Q: The target is a DUF4362 domain-containing protein from Bacillaceae.

Target sequence: MHEDIKNLNKFYAFVDHFEQGEKDKIRIVSYTTEGAPMLHDLEFDGTAIHSTYDSTRDGFGPGSIEEDSCDEISVVNAVTRTEYILEGCSNQEDKELIMLVVEE

Starting antibody Fv, with heavy (HC) and light (LC) chains each numbered sequentially: VH: QVQLVQSGAEVKKPGASVKVSCKASGYTNTSMMINWVRQAPGQGLEWMGWISLILGRTNYAQKVQGRVTMTADTSTSTAYMDLRSLRSDDTAVYYCARLSRGPLGPYLDVWGQGTTVTVSS VL: DIVMTQTPLSLSVTPGQPASISCKSSQSIVNSDGDTYFYWYLQKPGQPPQLLIYKISNRASGVPDRFSGSGSGTDFTLKISRVEAEDVGIYYCMQLLNGTNTFGQGTKVEIK

Co-folded model of the target and the binder:
């Protein structure tokens, strides 16, 4: 996965706002090895986080828009990385929906 | 459902420190903002600050800035409030409380039972 | 820093009579999203505070309709149309703006 994390403070601000109960919206862009943007939109509406994953700009895959509504953010701290995860999601009750992986 | 269980009562002398714990039952590394609020005998509620359990970020009330440290242990779902250089006017019941993120807006919805700290010479 | 000022600080009320509590903020507490995160709590003896009114005027679940909240901007009011024995305790207004909670001084309500 090609990740060059820019503007990490905007992600942390989104988490801060979510924890404070303040509405906020962020887009996380990641790129395929071919350079196609993959768009993960996260919007906290005061009650839930709406997740939209848009892969329609990838010319090599089938492309889709995947939507979910999630209740919580959790963290997994490993030795060399931190994972931020959406939980309580309506469409993926038994699967993790990863927001961001921050490697050290 | 989330419950907040605090550590037991403490008696301290002026100049000492106290560390109060707040354990969230049912918490599993999920996002939670824990606020600390104290209440001196016969007095009103005084906000002391908050800690983000997953980011470790803090915000302290000006009156206690420099004497308070709030920490968290995500593996045990426990927040801590450490107050140093205690004075007699720090005698109070210390509450932890969770900030809600629901349709009612942000408010302190789940409160711990309180921890009485008595500072006397 | 935002200061929340409650008046009166103490009320002694004959059962069945109305009560009114004022809370004034030192500046506007309207959030950038257009909402006002202003709350009333009741603290009964020996207990932590409990939510009574959220977002100025909305009763929390289980709160009797004799409780009503109103106000805007900097001036807010809690009214109890008929005070009952179970209403005794200390009433606090509280605001949240920019991640900072601020409580009023409290209003102690007692029965005569």
């Amino acid at each position: 996965m090609h990740e060059d994390i820019k503007n990490l403070n905007k992600f942390y601000a989104f988490v801060d706002h979510f924890e404070q109960g303040e509405k906020d919206k962020i887009r996380i862009v990641s790129y395929t090895t071919e350079g196609a943007p993959m768009l993960h939109d996260l919007e906290f509406d005061g009650t839930a986080i709406h997740s939209t994953y848009d892969s329609t700009r990838d010319g090599f895959g089938p492309g889709s828009i995947e939507e979910d509504s999630c209740d919580e953010i959790s963290v997994v701290n490993a030795v060399t990385r931190t994972e931020y995860i959406l939980e309580g999601c309506s469409n993926q009750e038994d699967k993790e929906l990863i927001m961001l992986v921050v490697e050290e | 459902q989330v419950q907040l269980v605090q550590s037991g009562a403490e008696v301290k002398k002026p100049g000492a420190s106290v560390k109060v714990s707040c354990k969230a039952s049912g918490y599993t590394n999920t996002s939670m903002m824990i606020n600390w609020v104290r209440q001196a005998p016969g007095q009103g509620l005084e906000w002391m600050g908050w800690i983000s359990l997953i980011l470790g970020r803090t915000n302290y009330a000006q009156k206690v800035q420099g004497r308070v440290t709030m920490t968290a242990d995500t593996s045990t779902s426990t927040a801590y409030m450490d107050l140093r250089s205690l004075r007699s006017d720090d005698t109070a019941v210390y509450y932890c409380a969770r900030l809600s993120r629901g349709p009612l807006g942000p408010y302190l919805d789940v409160w711990g039972q309180g921890t009485t700290v008595t500072v006397s010479s | 820093d935002i200061v929340m000022t409650q008046t009166p600080l103490s009320l002694s009320v004959t059962p069945g009579q109305p009560a009114s509590i004022s809370c004034k903020s030192s500046q506007s507490i309207v959030n950038s999203d257009g909402d006002t995160y202003f709350y009333w709590y009741l603290q009964k003896p020996g207990q932590p505070p409990q939510l009574l009114i959220y977002k100025i005027s909305n009763r929390a679940s289980g709160v009797p309709d004799r409780f009503s909240g109103s106000g805007s901007g900097t001036d807010f009011t809690l009214k109890i149309s008929r005070v009952e024995a179970e209403d005794v305790g200390i009433y606090y207004c509280m605001q949240l703006l920019n991640g900072t909670n601020t409580f009023g001084q409290g209003t102690k309500v007692e029965i005569k």

A: The structures and the direction of every binding change are computed predictions, unconfirmed by measurement.

Q: What does LC Leu96Arg do?

A: Predicted binding is stronger, and this variant becomes the parent. The leucine in CDR-L3 has no stable contact, whereas the longer arginine reaches target Gln20 and hydrogen-bonds to its backbone. HC Leu53 and HC Ile54 also gain backbone hydrogen bonds to target Glu19.

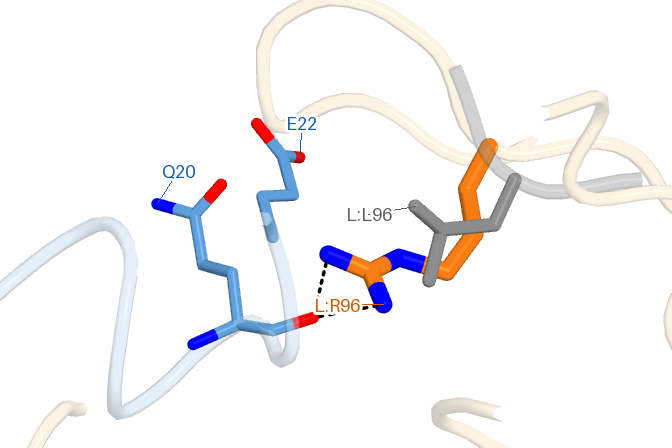
LC Leu96Arg beside target Gln20 and Glu22, with the old side chain gray, the new one orange and target residues blue. Only one of the repeated predictions is pictured each time, with dashes for its possible hydrogen bonds; the text goes by what most predictions agree on, which may be fewer bonds.

Q: How about HC Ile54Phe, in CDR-H2?

A: It is predicted to be harmful, so the parent stays. Isoleucine nestles against target Val15, Glu19, Ile73 and Tyr84, while phenylalanine meets only Val75. The new backbone bonds to Glu19 disappear too, suggesting that the ring fits poorly and displaces the loop.

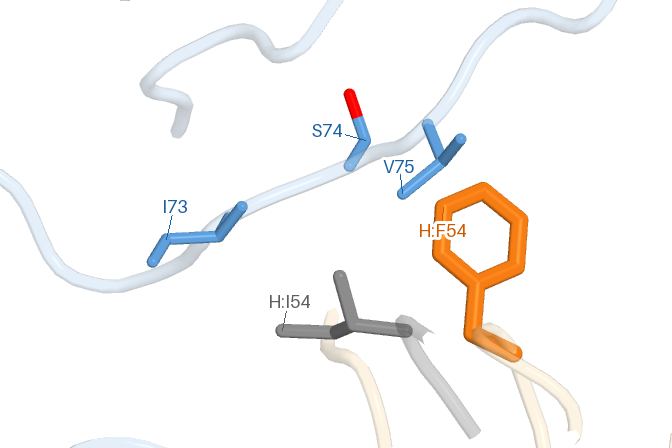
HC Ile54Phe near target Ile73, Ser74 and Val75, with the old binder laid onto the new pose.

Q: And HC Met33Ser, in CDR-H1?

A: This is a better predicted binder and is carried forward. Methionine rests against target Glu19 and Gln20, whereas serine hydrogen-bonds to Gln20. A small hydroxyl probably suits this polar stretch of helix better.

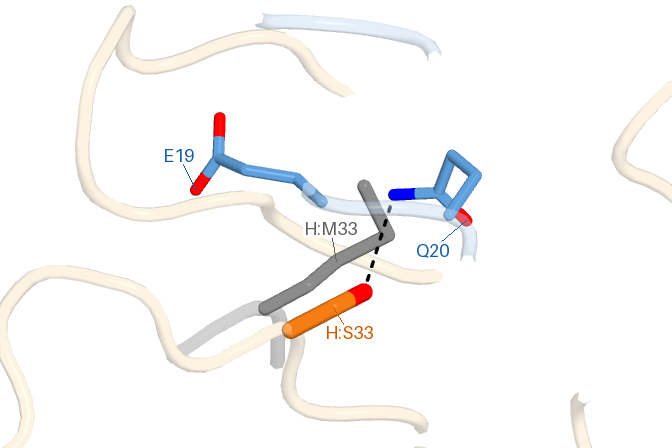
HC Met33Ser beside target Glu19 and Gln20.

Q: What if HC Ser31Pro, Ser52Ile and Ile54Leu come together?

A: Predicted binding is weaker, and none is kept. Proline, like the serine before it, only grazes the target. HC Ile52 adds contact with target Asp16 and Gln20, and HC Leu54 trades target Phe18 for Ser74 and Val75. The backbone bonds from HC positions 53 and 54 to Glu19 vanish, which may matter, but no single mutation can be blamed.

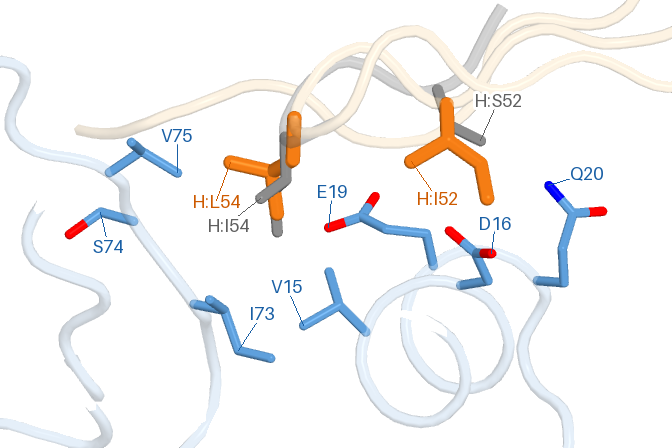
HC Ile54Leu and Ser52Ile among target Val15, Asp16, Glu19, Gln20 and Ile73 to Val75.

Q: How does HC Ile54Tyr fare?

A: It is predicted to destabilize the complex and is dropped. Tyrosine gives up target Val15, Phe18, Glu19 and Ile73 for Val75 alone, and the same backbone bonds break. As with phenylalanine, the ring seems too bulky for this spot between helix and strand.

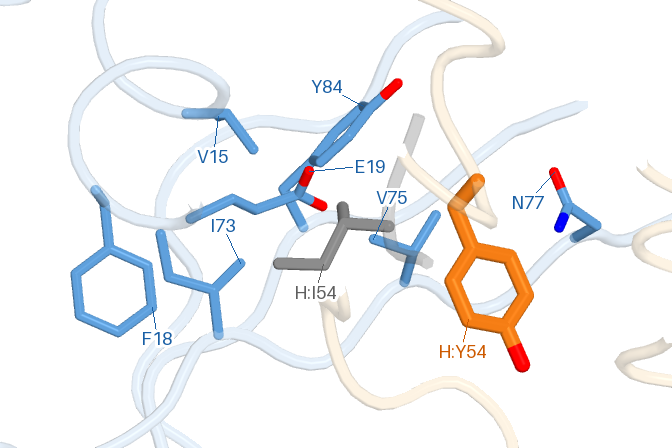
HC Ile54Tyr amid target Val15, Phe18, Glu19, Ile73 and Val75.

Q: What about HC Thr30Leu, Arg57His and Leu99Thr?

A: Together they are predicted to be helpful, giving a new parent. HC His57 replaces a salt bridge to target Asp16 with a hydrogen bond, HC Thr99 keeps the contact with Gln20, and HC position 30 remains peripheral. Elsewhere, HC Trp50 gains a hydrogen bond to target Gln20, and LC Asp33 a salt bridge to target Lys23. The credit cannot be divided among the mutations.

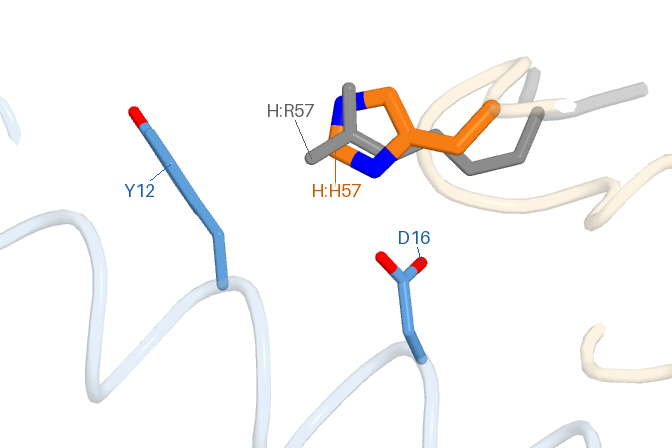
HC Arg57His beside target Tyr12 and Asp16.

Q: What happens with HC Met32Lys?

A: It is predicted to be harmless but no real gain, so methionine stays. A backbone hydrogen bond to target Glu19 fades to a glancing contact. The contacts do not explain why that costs so little.

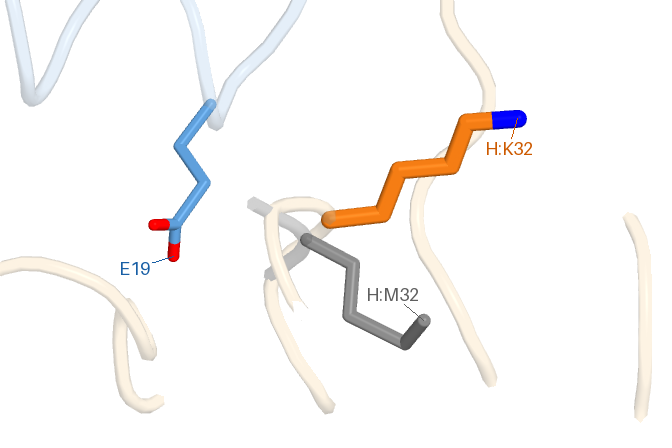
HC Met32Lys beside target Glu19.

Q: And HC His57Ile?

A: That makes a poorer predicted binder, and histidine remains. Isoleucine still lies against target Asp16 but cannot hydrogen-bond to it. The carboxylate probably prefers a polar partner, as histidine and arginine both are.

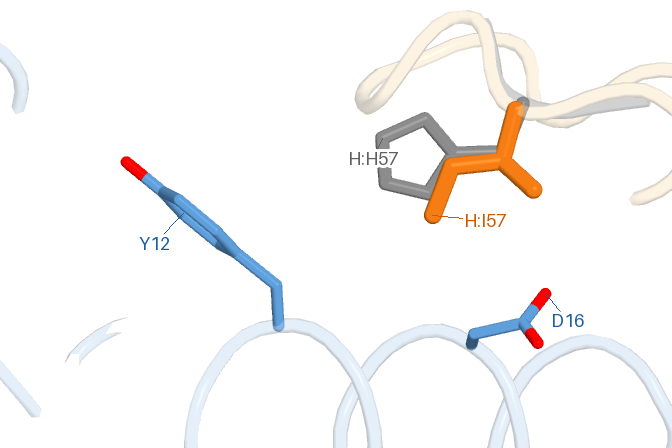
HC His57Ile beside target Tyr12 and Asp16.

Q: What comes of pairing HC Trp50Leu with HC Arg101Leu?

A: Predicted binding weakens, so the parent stands. In CDR-H3, arginine forms a salt bridge with target Glu72 and lies along Phe18, Gly21 and Phe44; leucine retains only Phe18. HC Leu50 still touches target Gln20, but hydrogen bonds to it from HC positions 33 and 50 and LC Arg96 are lost. Either mutation could be responsible.

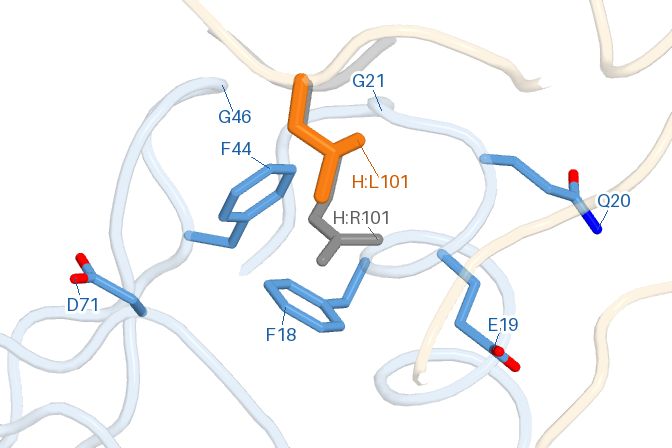
HC Arg101Leu near target Phe18, Gly21 and Phe44.

Q: How about HC Ser31Arg, Ile54Ala and Leu55Arg?

A: This is a far poorer predicted binder and is set aside. It cannot be placed reliably on the target, so its contacts are unknown. In the parent, HC Ser31 hydrogen-bonds to target Glu72, while HC Ile54 and Leu55 cover a patch including target Tyr12, Val15, Ile73 and Tyr84. Shrinking one hydrophobic residue and charging the other plausibly spoils that fit, though HC Arg31 may contribute.

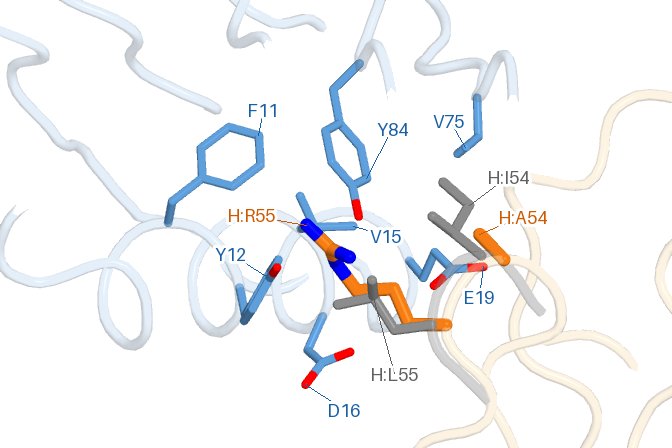
HC Leu55Arg and Ile54Ala, laid onto the parent's pose, near target Tyr12, Val15, Val75 and Tyr84.

Q: What about HC Leu55Ile and Gly102Glu with LC Asp33Ile?

A: They are predicted to destabilize the complex greatly, and none is retained. HC Ile55 keeps target Tyr12 and Val15 but loses Tyr84. LC Ile33 touches target Lys23 without the former salt bridge. HC Glu102 preserves the backbone bond to target Gly46 and reaches Lys23, but forms no replacement bridge. Lost packing and lost charge pairing may both count.

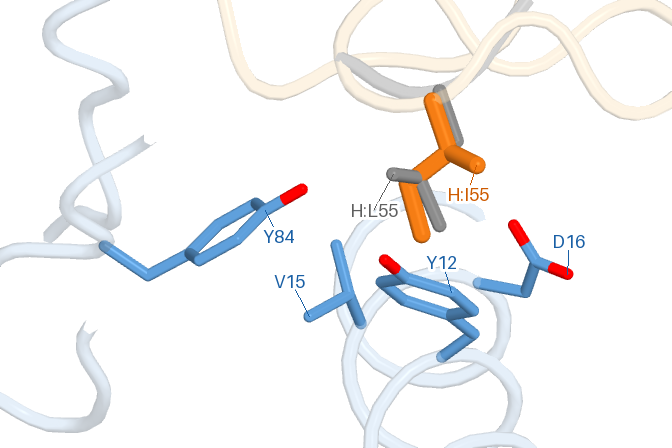
HC Leu55Ile near target Tyr12, Val15, Asp16 and Tyr84.

Q: And HC Leu55Val alone?

A: Predicted binding is weaker, so leucine stays. Valine touches target Tyr12 and Val15 but misses Tyr84, and neighbouring HC Ile54 loses Val15. Leucine's shape seems to fit better than a side chain branching next to the backbone.

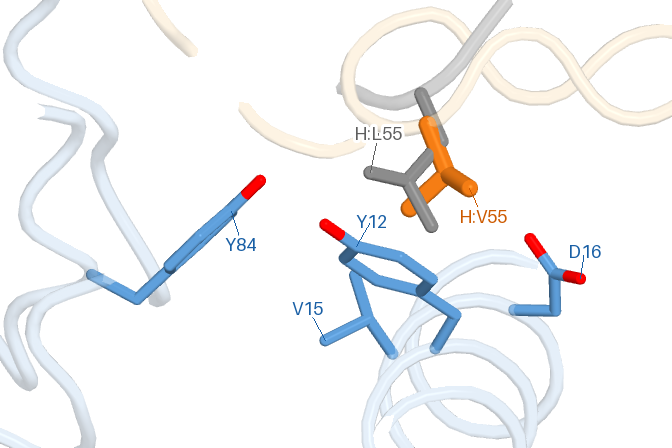
HC Leu55Val near target Tyr12, Val15, Asp16 and Tyr84.

Q: What does HC Ser31Val do?

A: It is predicted to be harmful and is dropped. Valine keeps target Phe18 and adds Glu19 and Ile73, but loses serine's hydrogen bond to Glu72. CDR-H2 also loses contacts with target Val15 and Tyr84. The added packing apparently fails to compensate.

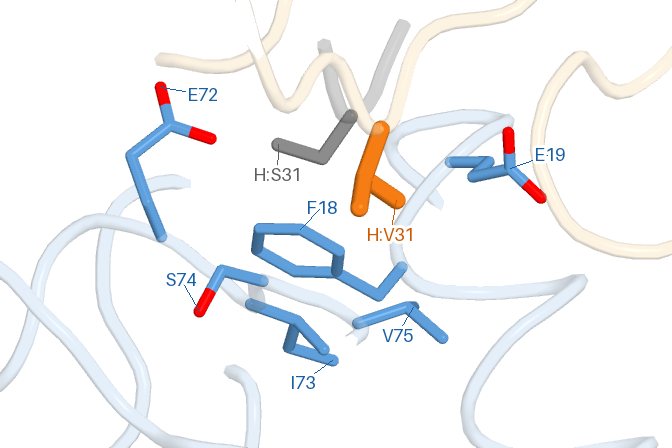
HC Ser31Val among target Phe18, Glu19, Glu72 and Ile73.

Q: And HC Leu30His with HC Ser31Lys?

A: The pair is predicted to stabilize the complex and joins the parent. Where leucine only brushes target Glu19, histidine lies against Asp71 and Glu72 and hydrogen-bonds to Asp71. Lysine loses serine's contact with target Phe18 but bonds to Glu72 through its own backbone. HC Ser33 gains hydrogen bonds to Glu19, although HC Trp50 loses its bond to Gln20 and HC Leu55 leaves Tyr84. Both new residues plausibly suit this acidic strand, but neither is tested alone.

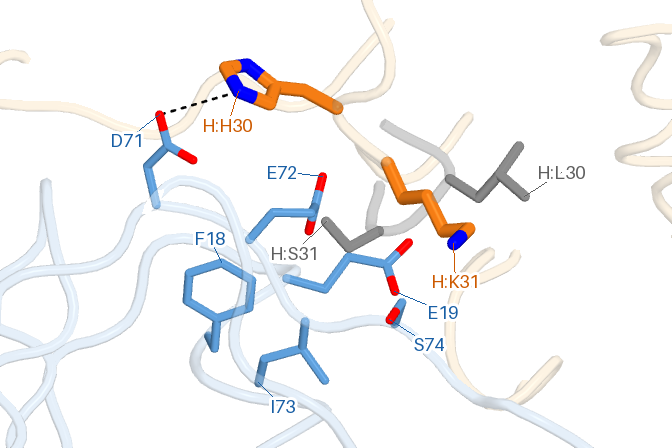
HC Ser31Lys and Leu30His near target Phe18, Glu19, Asp71 and Glu72.

Q: What about HC Leu55Ile with LC Arg96Thr?

A: Predicted binding is much weaker, and the parent is unchanged. Isoleucine keeps leucine's contacts with target Tyr12 and Val15. Threonine makes no lasting contact, forfeiting arginine's hydrogen bond to target Gln20 and salt bridge to Glu22. That points toward the LC mutation, but HC Leu55Ile appears in another much poorer variant and may share the blame.

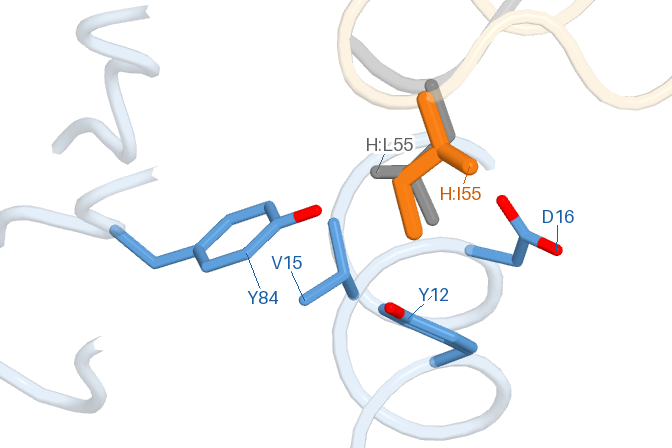
HC Leu55Ile beside target Tyr12, Val15, Asp16 and Tyr84.

Q: Which variant ranks highest overall?

A: The one carrying LC Leu96Arg and HC Thr30His, Ser31Lys, Met33Ser, Arg57His and Leu99Thr. It is a far better predicted binder than the start, with a confidently modelled interface.

Its sequence: VH: QVQLVQSGAEVKKPGASVKVSCKASGYTNHKMSINWVRQAPGQGLEWMGWISLILGHTNYAQKVQGRVTMTADTSTSTAYMDLRSLRSDDTAVYYCARTSRGPLGPYLDVWGQGTTVTVSS VL: DIVMTQTPLSLSVTPGQPASISCKSSQSIVNSDGDTYFYWYLQKPGQPPQLLIYKISNRASGVPDRFSGSGSGTDFTLKISRVEAEDVGIYYCMQRLNGTNTFGQGTKVEIK

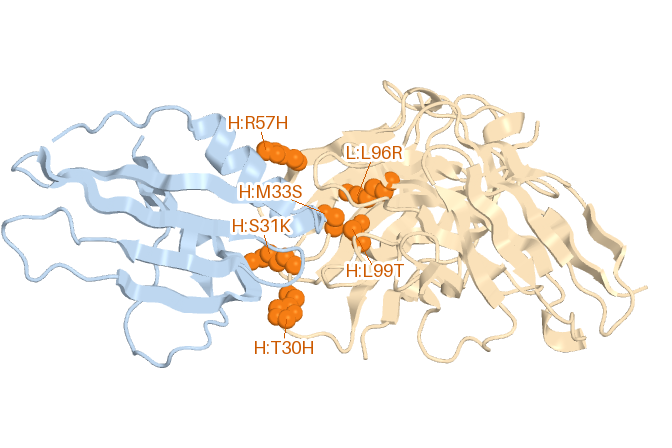
The whole final complex, with the target pale blue, the binder pale orange and side chains that differ from the start as orange spheres.

Q: So what does this target want from a binder?

A: The predictions favor a snug aliphatic core with polar partners around it. HC Ile54 and Leu55 cover target Tyr12, Val15, Phe18 and Ile73, while their loop's backbone bonds to Glu19. Target Gln20 and Glu22 are well served by a small hydroxyl at HC position 33 and a long, positive arginine at LC position 96, and target Asp16 by a hydrogen-bond donor at HC position 57.

Combined mutations give less direct support for HC His30, Lys31 and Arg101 near target Asp71 and Glu72, and for LC aspartate near target Lys23. The predictions disfavor aromatic rings at HC position 54, valine at HC positions 31 and 55, and swapping the polar partners for aliphatic side chains.